Q: What is the target?

A: A CBS domain-containing protein from Aromatoleum, possibly just one domain of it. The binder is a 66-residue minibinder.

Q: Here is the target: MESKMQLRDILRMRNRERGLPRIRSVPPEVLLLDALKTMARHALGALVVSTRDRFIGLVTLNDVLQALSLRGAEVLAGSVDEIMNAEAIISRPDDAIEDVRRLMFERCLSHVPVIDEGRLLDVISRVDVADAAYAECQFENQLLKHYIKGWPDPDRAT

And the starting binder: DDRIDEAIEILLGLLEDRIVNVEDIIEDFRANGGDPDELERQYRKLLRQAFAILREAIRRRRRRRR

The predicted pose of the binder on its target:
């Protein structure tokens, strides 16, 4: 059972810990300054850009920094829609965590939206993917320890 | 524009907060037997690039205002 965890498993674990997904959205015409304040207030690295609950794209710190590097500081006085990623690479609940981790590495993505049949379910960060990989490793280690001991232990659940 | 200066300050704060948070997360992963080496490399690279970009923007803005 190697690395069979899917993004839906991350979503399930996050909902148990936090309840509903932690997603903050802003309209595309909002000032980038106000979006940055929202990111700072909620300790977020990305915001969803939407109009009346319709997903348009993502704006991340990486997007802001890329725009700053390419177009200069004047971009910081503009609106979110001038720098957002309206063609964000999308993931699905059935995607394997390892595939998403590799994709995020290869495409230098800090966040990916998780979409199922046109609905935005969550936004997954590199940290979320790393947490899932860590939990999977811990589970395999416990199974290996039990198998190596060779002792029947009815209380092996951990 | 004063909005630009304010945005730069917020960006600096966000990057500084992320350094602390990333270091804590990485240390926590290692302490619990995880291997966050790839995550650490990606975040270190991102942070270096982010600060370099921001320093350059500050330098260019200071020169223009003089």
């Amino acid at each position: 059972m190697e690395s069979k965890m899917q993004l839906r498993d991350i979503l399930r674990m996050r909902n148990r810990e936090r309840g509903l997904p932690r997603i903050r959205s802003v309209p595309p015409e909002v000032l980038l300054l106000d979006a940055l304040k929202t990111m700072a207030r909620h300790a977020l690295g990305a915001l969803v850009v939407s109009t009346r609950d319709r997903f348009i794209g993502l704006v991340t710190l990486n997007d802001v920094l890329q725009a700053l590097s390419l177009r200069g500081a004047e971009v910081l006085a503009g609106s979110v829609d001038e720098i957002m990623n309206a063609e964000a690479i999308i993931s699905r609940p059935d995607d394997a965590i390892e595939d998403v981790r590799r994709l995020m590495f290869e495409r230098c993505l800090s966040h990916v939206p998780v979409i199922d049949e046109g609905r935005l379910l969550d936004v997954i960060s590199r940290v979320d993917v790393a947490d899932a990989a860590y939990a999977e490793c811990q589970f395999e280690n416990q199974l290996l320890k039990h198998y190596i001991k060779g002792w029947p232990d009815p209380d092996r659940a951990t | 524009d004063d909005r630009i200066d304010e945005a730069i300050e917020i960006l600096l704060g966000l990057l500084e907060d992320r350094i602390v948070n990333v270091e804590d997360i990485i240390e926590d992963f290692r302490a619990n037997g995880g291997d966050p080496d790839e995550l650490e490399r990606q975040y270190r690279k991102l942070l270096r690039q982010a600060f370099a970009i921001l320093r350059e923007a500050i330098r260019r803005r200071r020169r223009r205002r003089r």

Where do they meet?

A: Mostly on target helices, across a hydrophobic patch around Leu36, Leu61 and Leu76 and a mixed surface around Phe105, Arg126 and Tyr134. Every structure and binding outcome here comes from prediction, not measurement. Mutated residues are the binder's, and the partners they touch are the target's.

Q: The first candidate combines Asp24Arg in helix 1 with Leu39Tyr in helix 2. Asp24 has no steady partner, and Leu39 rests on Ala130. Does binding improve?

A: Yes, predicted binding improves, making this the baseline. Tyr39 meets Gln138, while Arg24 has no steady partner. The binder shifts and loses contacts with Leu68 and Ser69, so the source of the gain is unclear.

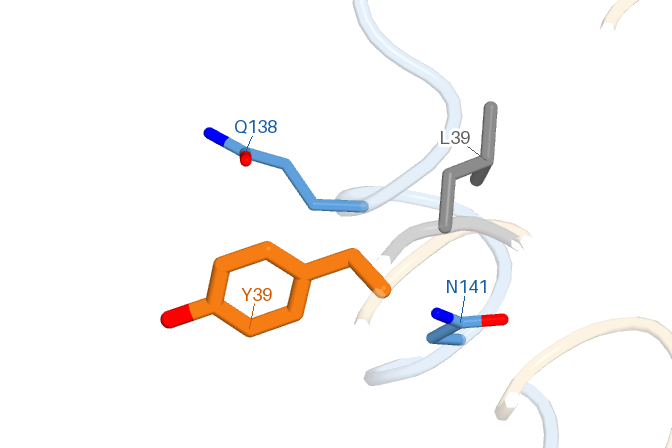
Leu39Tyr near Gln138 and Asn141, with the old side chain gray, the new one orange and target residues blue. Only one of the repeated predictions is pictured each time, with dashes for its possible hydrogen bonds; some don't hold up in repeat predictions, and the text doesn't count them.

Q: Glu6 touches Leu33 and forms a salt bridge with Lys37, while Leu11 nestles against Leu36, Val64 and Leu76. What is the net effect of Glu6Asp with Leu11Phe?

A: A predicted loss. Asp6 drops the bridge, perhaps being too short. Phe11 reaches Leu61, Leu65 and Leu68 but leaves Leu76, and its bulk may explain a shift in pose.

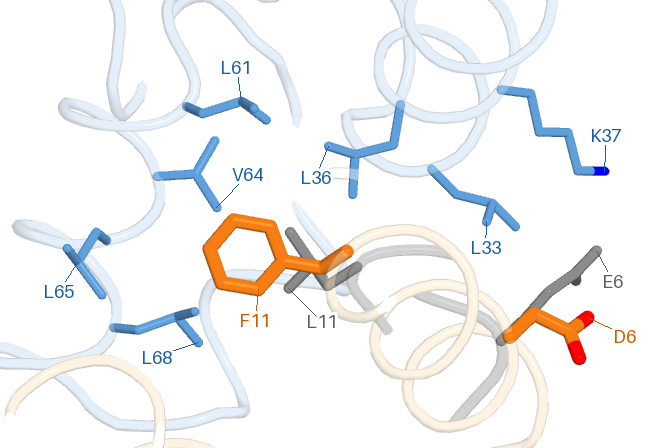
Leu11Phe and Glu6Asp with Leu36, Lys37 and Val64.

Q: Arg3 touches Leu33, Leu11 fills the hydrophobic patch, Leu46 meets Asn141, Leu144 and Lys145, and Leu47 meets Leu144. Do Arg3Trp, Leu11Val, Leu46Phe and Leu47Trp raise, lower or preserve binding?

A: They lower predicted binding sharply. No reliable pose emerges, so the contacts cannot say which mutation is responsible.

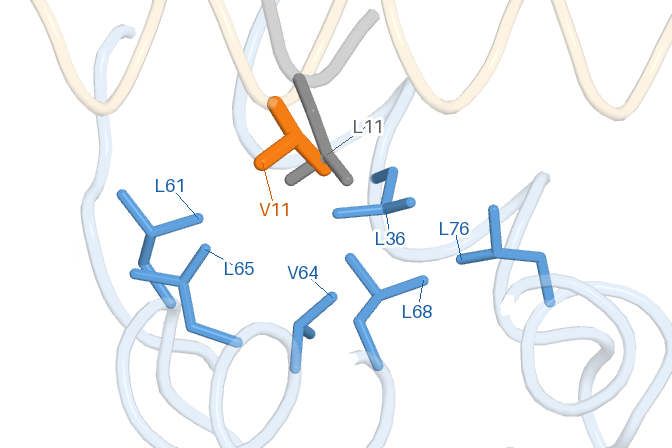
Leu11Val near Leu36, Val64 and Leu76.

Q: Val22 has no steady partner, and Arg64 pairs with Asp155. Does Val22Ala with Arg64Ala weaken binding?

A: No, predicted binding looks unaffected, and the baseline stays. Neither alanine holds a contact, and the binder's Ile53 regains Leu68 and Ser69 in a shifted pose. The lost bridge seems dispensable or compensated.

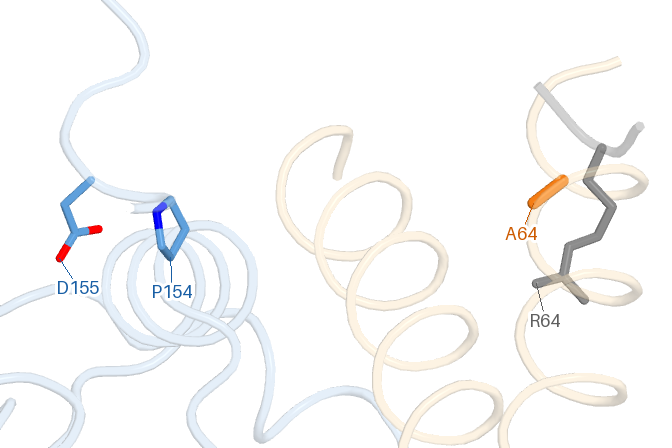
Arg64Ala near Pro154 and Asp155.

Q: Arg3 touches Leu33, Ile10 lies against Leu36 and Lys37, Arg18 meets Leu61 and Glu140, and Ile25 has no steady partner. Will Arg3Leu, Ile10Met, Arg18Lys and Ile25Val engage the target more strongly?

A: No, far less strongly in the model. These mostly conservative swaps leave no trustworthy pose from which to read a cause.

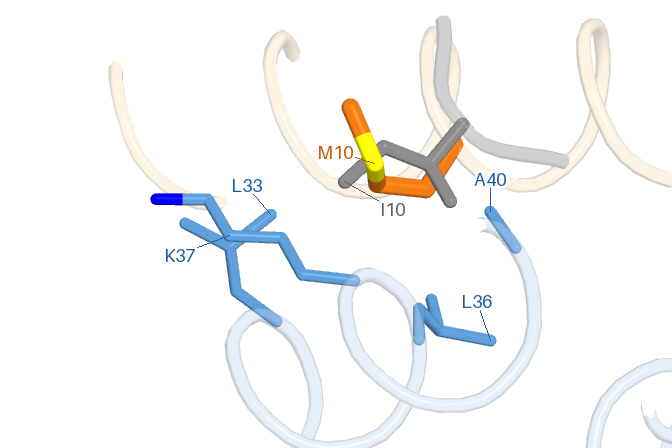
Ile10Met near Leu36 and Lys37.

Q: Ile4 covers Ala73, Glu74, Leu76 and Ala77. Glu6 pairs with Lys37, Arg60 pairs with Asp153, and Gln49 has no steady partner. Assume Ile4Asn, Glu6Ile, Gln49Lys and Arg60Thr. Does binding drop?

A: Yes, it is predicted to drop. The pose shifts, both bridges vanish and Asn4 only grazes Leu76 and Ala77. A polar amide probably suits that greasy spot poorly.

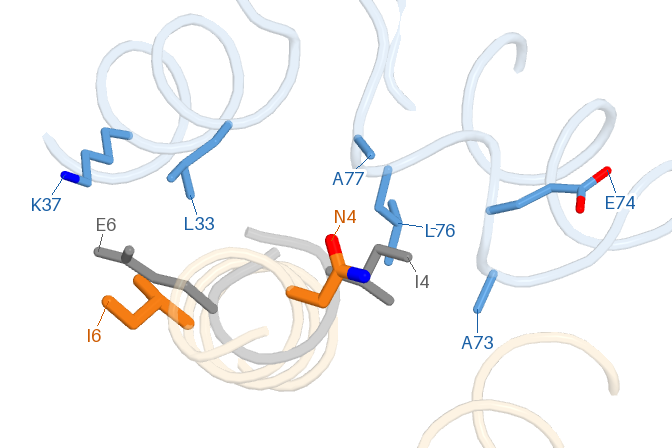
Ile4Asn and Glu6Ile with Lys37, Leu76 and Ala77.

Q: Gln42 brushes Asn141, and Arg60 pairs with Asp153. Does Gln42Trp with Arg60Asp improve on the baseline?

A: No, predicted binding is on a par. The binder shifts, Trp42 settles against Phe105 and Arg126, and Asp60 has no partner. New packing may offset the lost bridge.

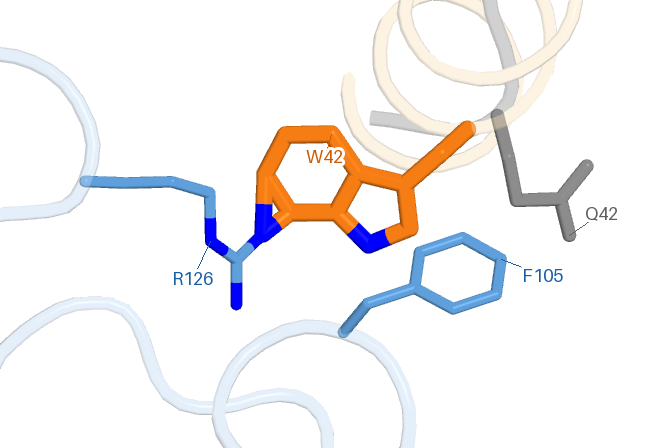
Gln42Trp with Phe105 and Arg126.

Q: Asn32 in helix 1 and Gly34 in the loop have no steady partners. What is the net effect of Asn32Ser with Gly34Ser?

A: A predicted gain, and both are kept. Ser32 meets Tyr134 and Ser34 grazes Cys137. The pose shifts and the binder's Phe29 also reaches Tyr134, so better seating around that ring may be the reason.

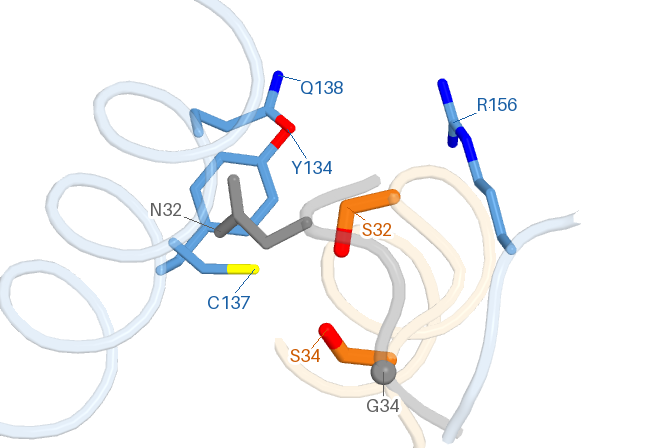
Asn32Ser and Gly34Ser near Tyr134 and Cys137.

Q: Arg24 now forms a salt bridge with Asp131, while Ala31 has no steady partner. Do Arg24Val and Ala31Phe raise, lower or preserve binding?

A: They lower it in the prediction. Phe31 reaches Tyr134, but Val24 only skims Val127 and Asp131. Losing the charge pair plausibly outweighs the added ring.

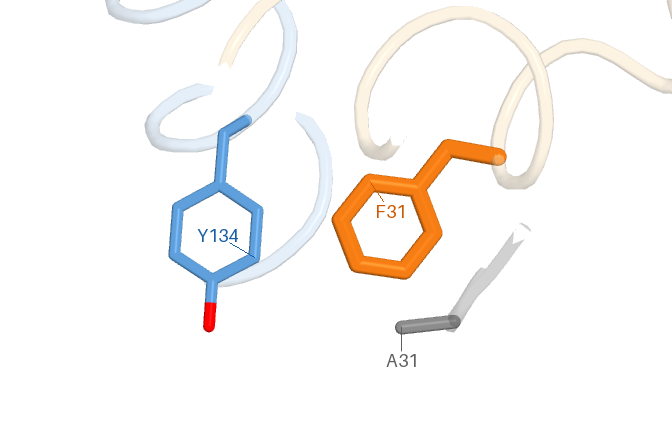
Ala31Phe beside Tyr134.

Q: Arg18 brushes Leu61, Ser110, His111 and Val127, and Tyr39 now lies on Phe105 and Arg126. Does Arg18Glu with Tyr39Phe weaken binding?

A: No, computed binding looks unaffected, and neither is kept. Glu18 grazes Val127, and the binder's Glu40 gains a bridge to Arg101. Phe39 keeps both partners, suggesting the ring matters more than the hydroxyl.

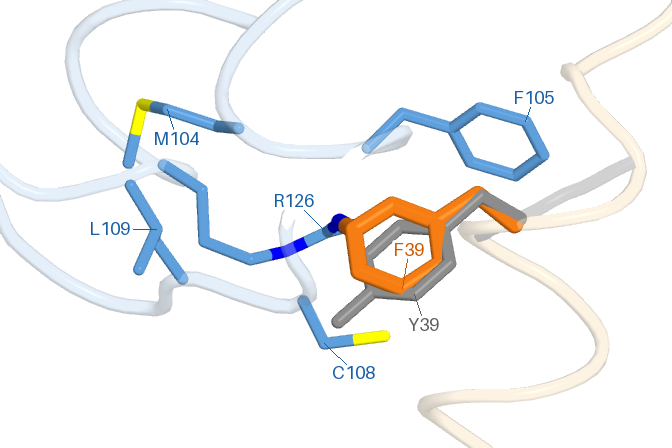
Tyr39Phe with Phe105 and Arg126.

Q: Val22 has no steady partner, and Asp28 sits against Tyr134. Will Val22Ala with Asp28Asn engage the target more strongly?

A: Yes, more strongly by prediction, giving a new baseline. The contacts are unchanged and don't explain it. Val22Ala appeared in an earlier level candidate, which hints at the neutral Asn28 without proving it.

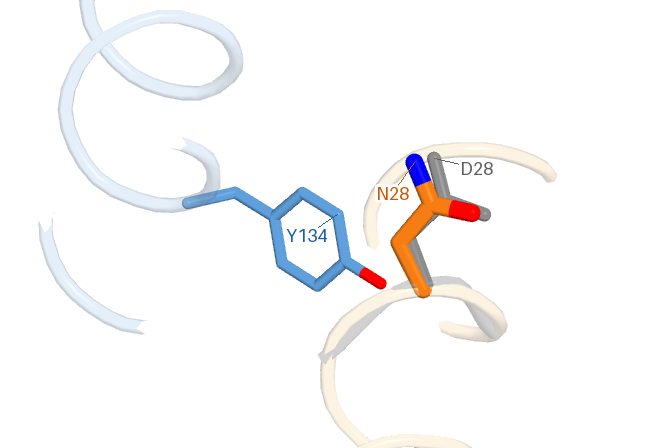
Asp28Asn beside Tyr134.

Q: Leu14 sits among Met39, Ala40 and Leu61, and Arg24 pairs with Asp131. Assume Leu14Phe and Arg24Tyr. Does binding drop?

A: Yes, it is predicted to drop steeply. Tyr24 loses the bridge. Phe14 keeps the same neighbors but may crowd them.

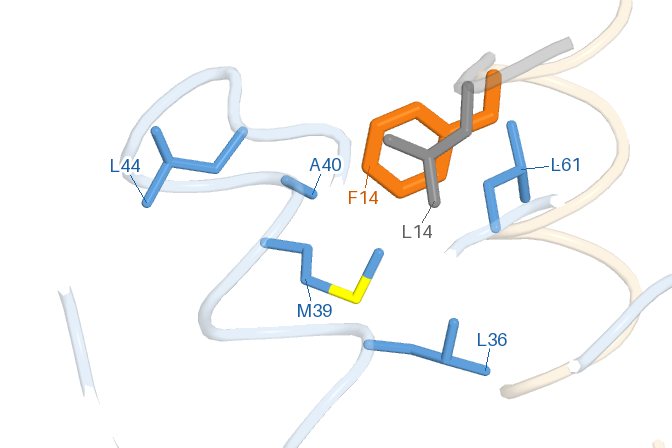
Leu14Phe among Met39, Ala40 and Leu61.

Q: Ala7 touches Leu76, and Phe29 touches Tyr134. Does Ala7Met with Phe29Trp improve binding?

A: No, predicted binding declines. Met7 adds Leu32, Leu33 and Leu36, but the binder's Ile4 loses Ala73, Leu76 and Ala77, as though levered away. Trp29 leaves Tyr134 and only grazes Ala130.

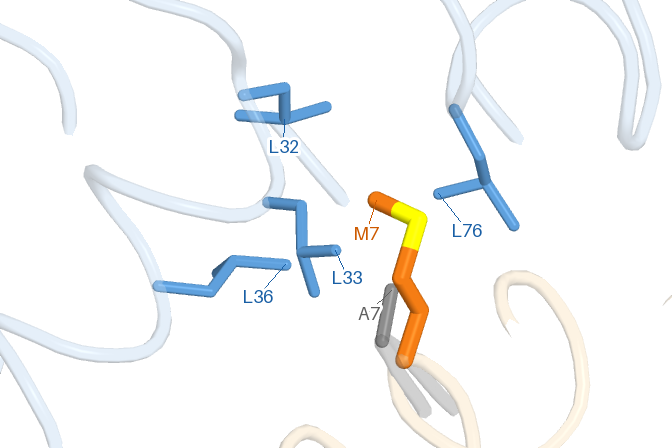
Ala7Met among Leu32, Leu33, Leu36 and Leu76.

Q: Glu6 pairs with Lys37, Ile10 meets Leu36 and Lys37, Leu15 meets Leu61 and Leu65, and Asn28 meets Tyr134. What is the net effect of Glu6Gln, Ile10Gln, Leu15Val and Asn28Gln?

A: A net loss in predicted binding. Val15 and Gln28 keep their partners, but Gln6 loses the bridge, Gln10 leaves Leu36 and the binder's Ile4 loses much of its packing. Helix 1 probably sits less snugly.

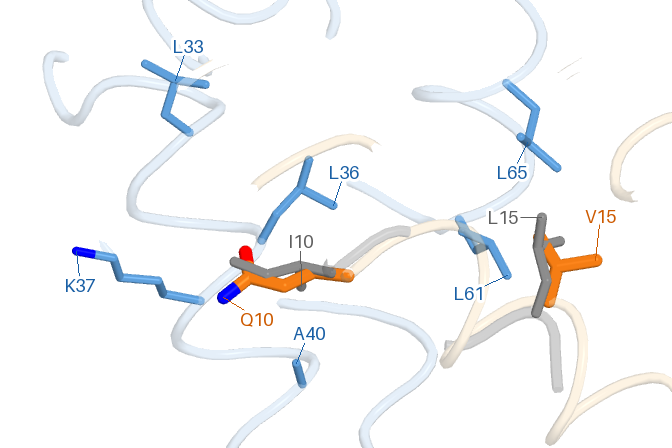
Ile10Gln and Leu15Val with Leu36, Lys37, Leu61 and Leu65.

Q: Arg24 pairs with Asp131, and Tyr43 brushes Asn62 and Ser110. Do Arg24Lys and Tyr43Asp raise, lower or preserve binding?

A: They are predicted to lower it. Neither new residue holds a contact, despite new hydrogen bonds elsewhere. Lysine keeps the charge but may lack arginine's reach and forked tip.

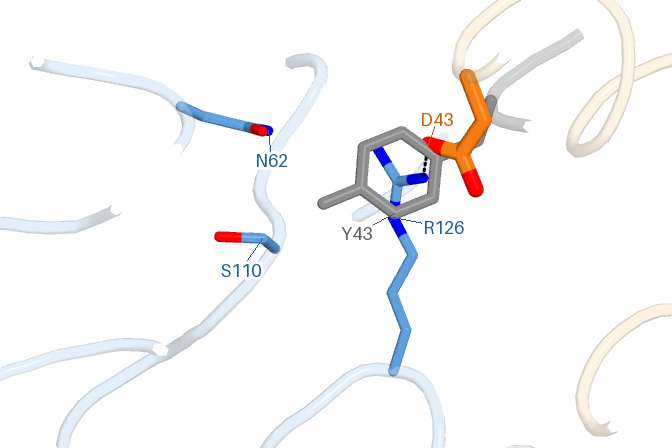
Tyr43Asp near Asn62, Ser110 and Arg126.

Q: With Arg24 on Asp131 and Asn28 on Tyr134, does Arg24Gln with Asn28Glu weaken binding?

A: Yes, in the model it does. Both contacts disappear. Gln24 cannot form a salt bridge, and Glu28 may be unwelcome near the target's acidic Asp131.

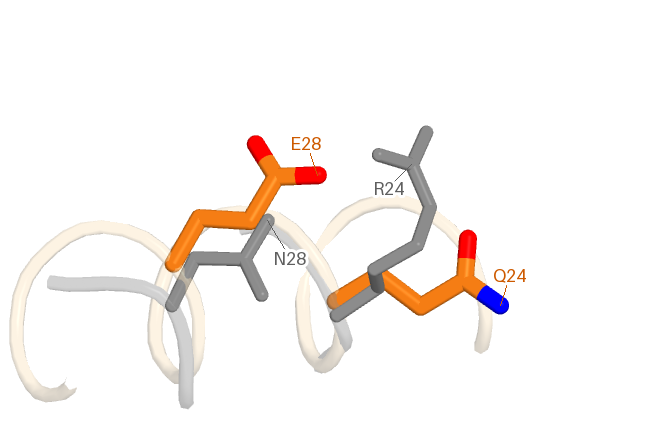
Asn28Glu and Arg24Gln, with no target residue close enough to draw.

Q: Arg3 touches Leu33, and Arg18 brushes Ala43, Gly45 and Leu61. Pro36 in the loop and Ile53 have no steady partners. Will Arg3Ile, Arg18Glu, Pro36Gln and Ile53Leu engage the target more strongly?

A: Yes, that is the prediction, and all four enter the baseline. Ile3 spans Leu33 and Ala77, and Gln36 hydrogen-bonds to Arg101, including through backbone, as the binder's Asp37 loses its bridge there. Glu18 and Leu53 touch little or nothing, so Ile3 and Gln36 are the likelier contributors.

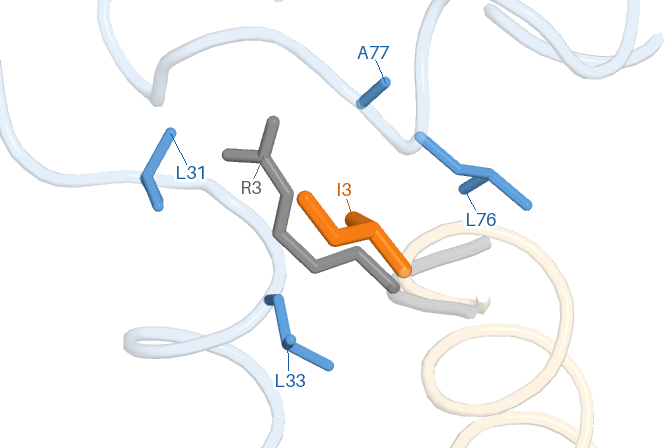
Arg3Ile near Leu33 and Ala77.

Q: Leu14 meets Met39, Ala40 and Leu61, and Asn21 meets Val127. Assume Leu14Ile and Asn21Ala. Does binding drop?

A: No, it is predicted to stay level, and the baseline stands. Ile14 keeps the same partners, probably because it matches leucine in size, while Ala21 only grazes Val127.

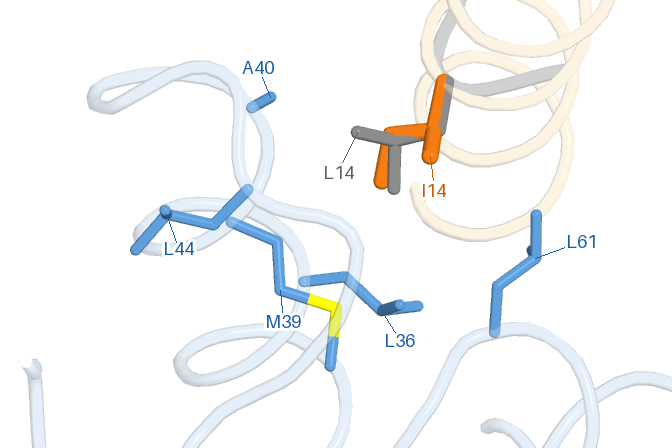
Leu14Ile among Met39, Ala40 and Leu61.

Q: Tyr43 hydrogen-bonds to Asn62 and lies on Arg126, and Ala50 touches Leu65. Does Tyr43Trp with Ala50Phe improve binding?

A: No, predicted binding is on a par, so neither is kept. Trp43 adds Cys108 and Leu109, and Phe50 adds Ser69. The extra packing may merely balance the lost hydrogen bond.

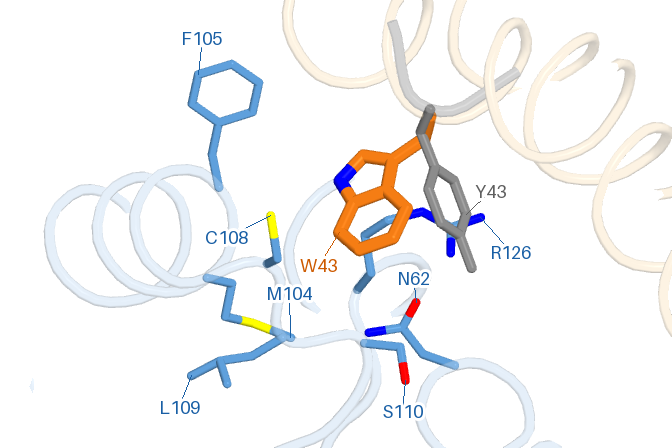
Tyr43Trp near Asn62, Cys108, Leu109 and Arg126.

Q: Which design is best overall?

A: The one carrying Arg3Ile, Arg18Glu, Val22Ala, Asp24Arg, Asp28Asn, Asn32Ser, Gly34Ser, Pro36Gln, Leu39Tyr and Ile53Leu. It is predicted to bind far better than the start, with a confidently modelled interface.

Its sequence is: DDIIDEAIEILLGLLEDEIVNAERIIENFRASGSDQDEYERQYRKLLRQAFALLREAIRRRRRRRR

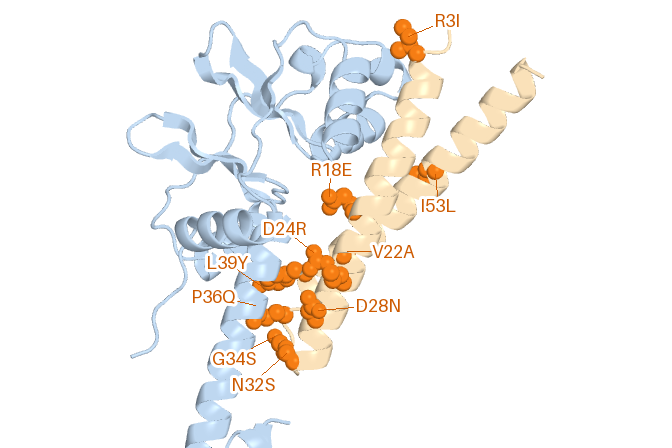
The final complex, with the target pale blue, the binder pale orange and side chains that differ from the start as orange spheres.

Q: What does this target want from a binder?

A: The predictions favor an aliphatic face on helix 1: Ile3, Ile4, Ile10, Leu11 and leucine or isoleucine at 14, with a small Ala7, covering the target's Leu33, Leu36, Leu61 and Leu76. They favor two salt bridges, Glu6 to Lys37 and Arg24 to Asp131, since every candidate replacing either residue fares worse. On the mixed surface they favor Asn28 and Phe29 against Tyr134, Gln36 at Arg101, and aromatic rings at 39 and 43 by Phe105 and Arg126.

They disfavor extra bulk at binder positions 7, 11, 14 and 29, polar residues at 4 and 10, and acids at 28 and 43. Because the mutations come in groups, each of these preferences is an inference.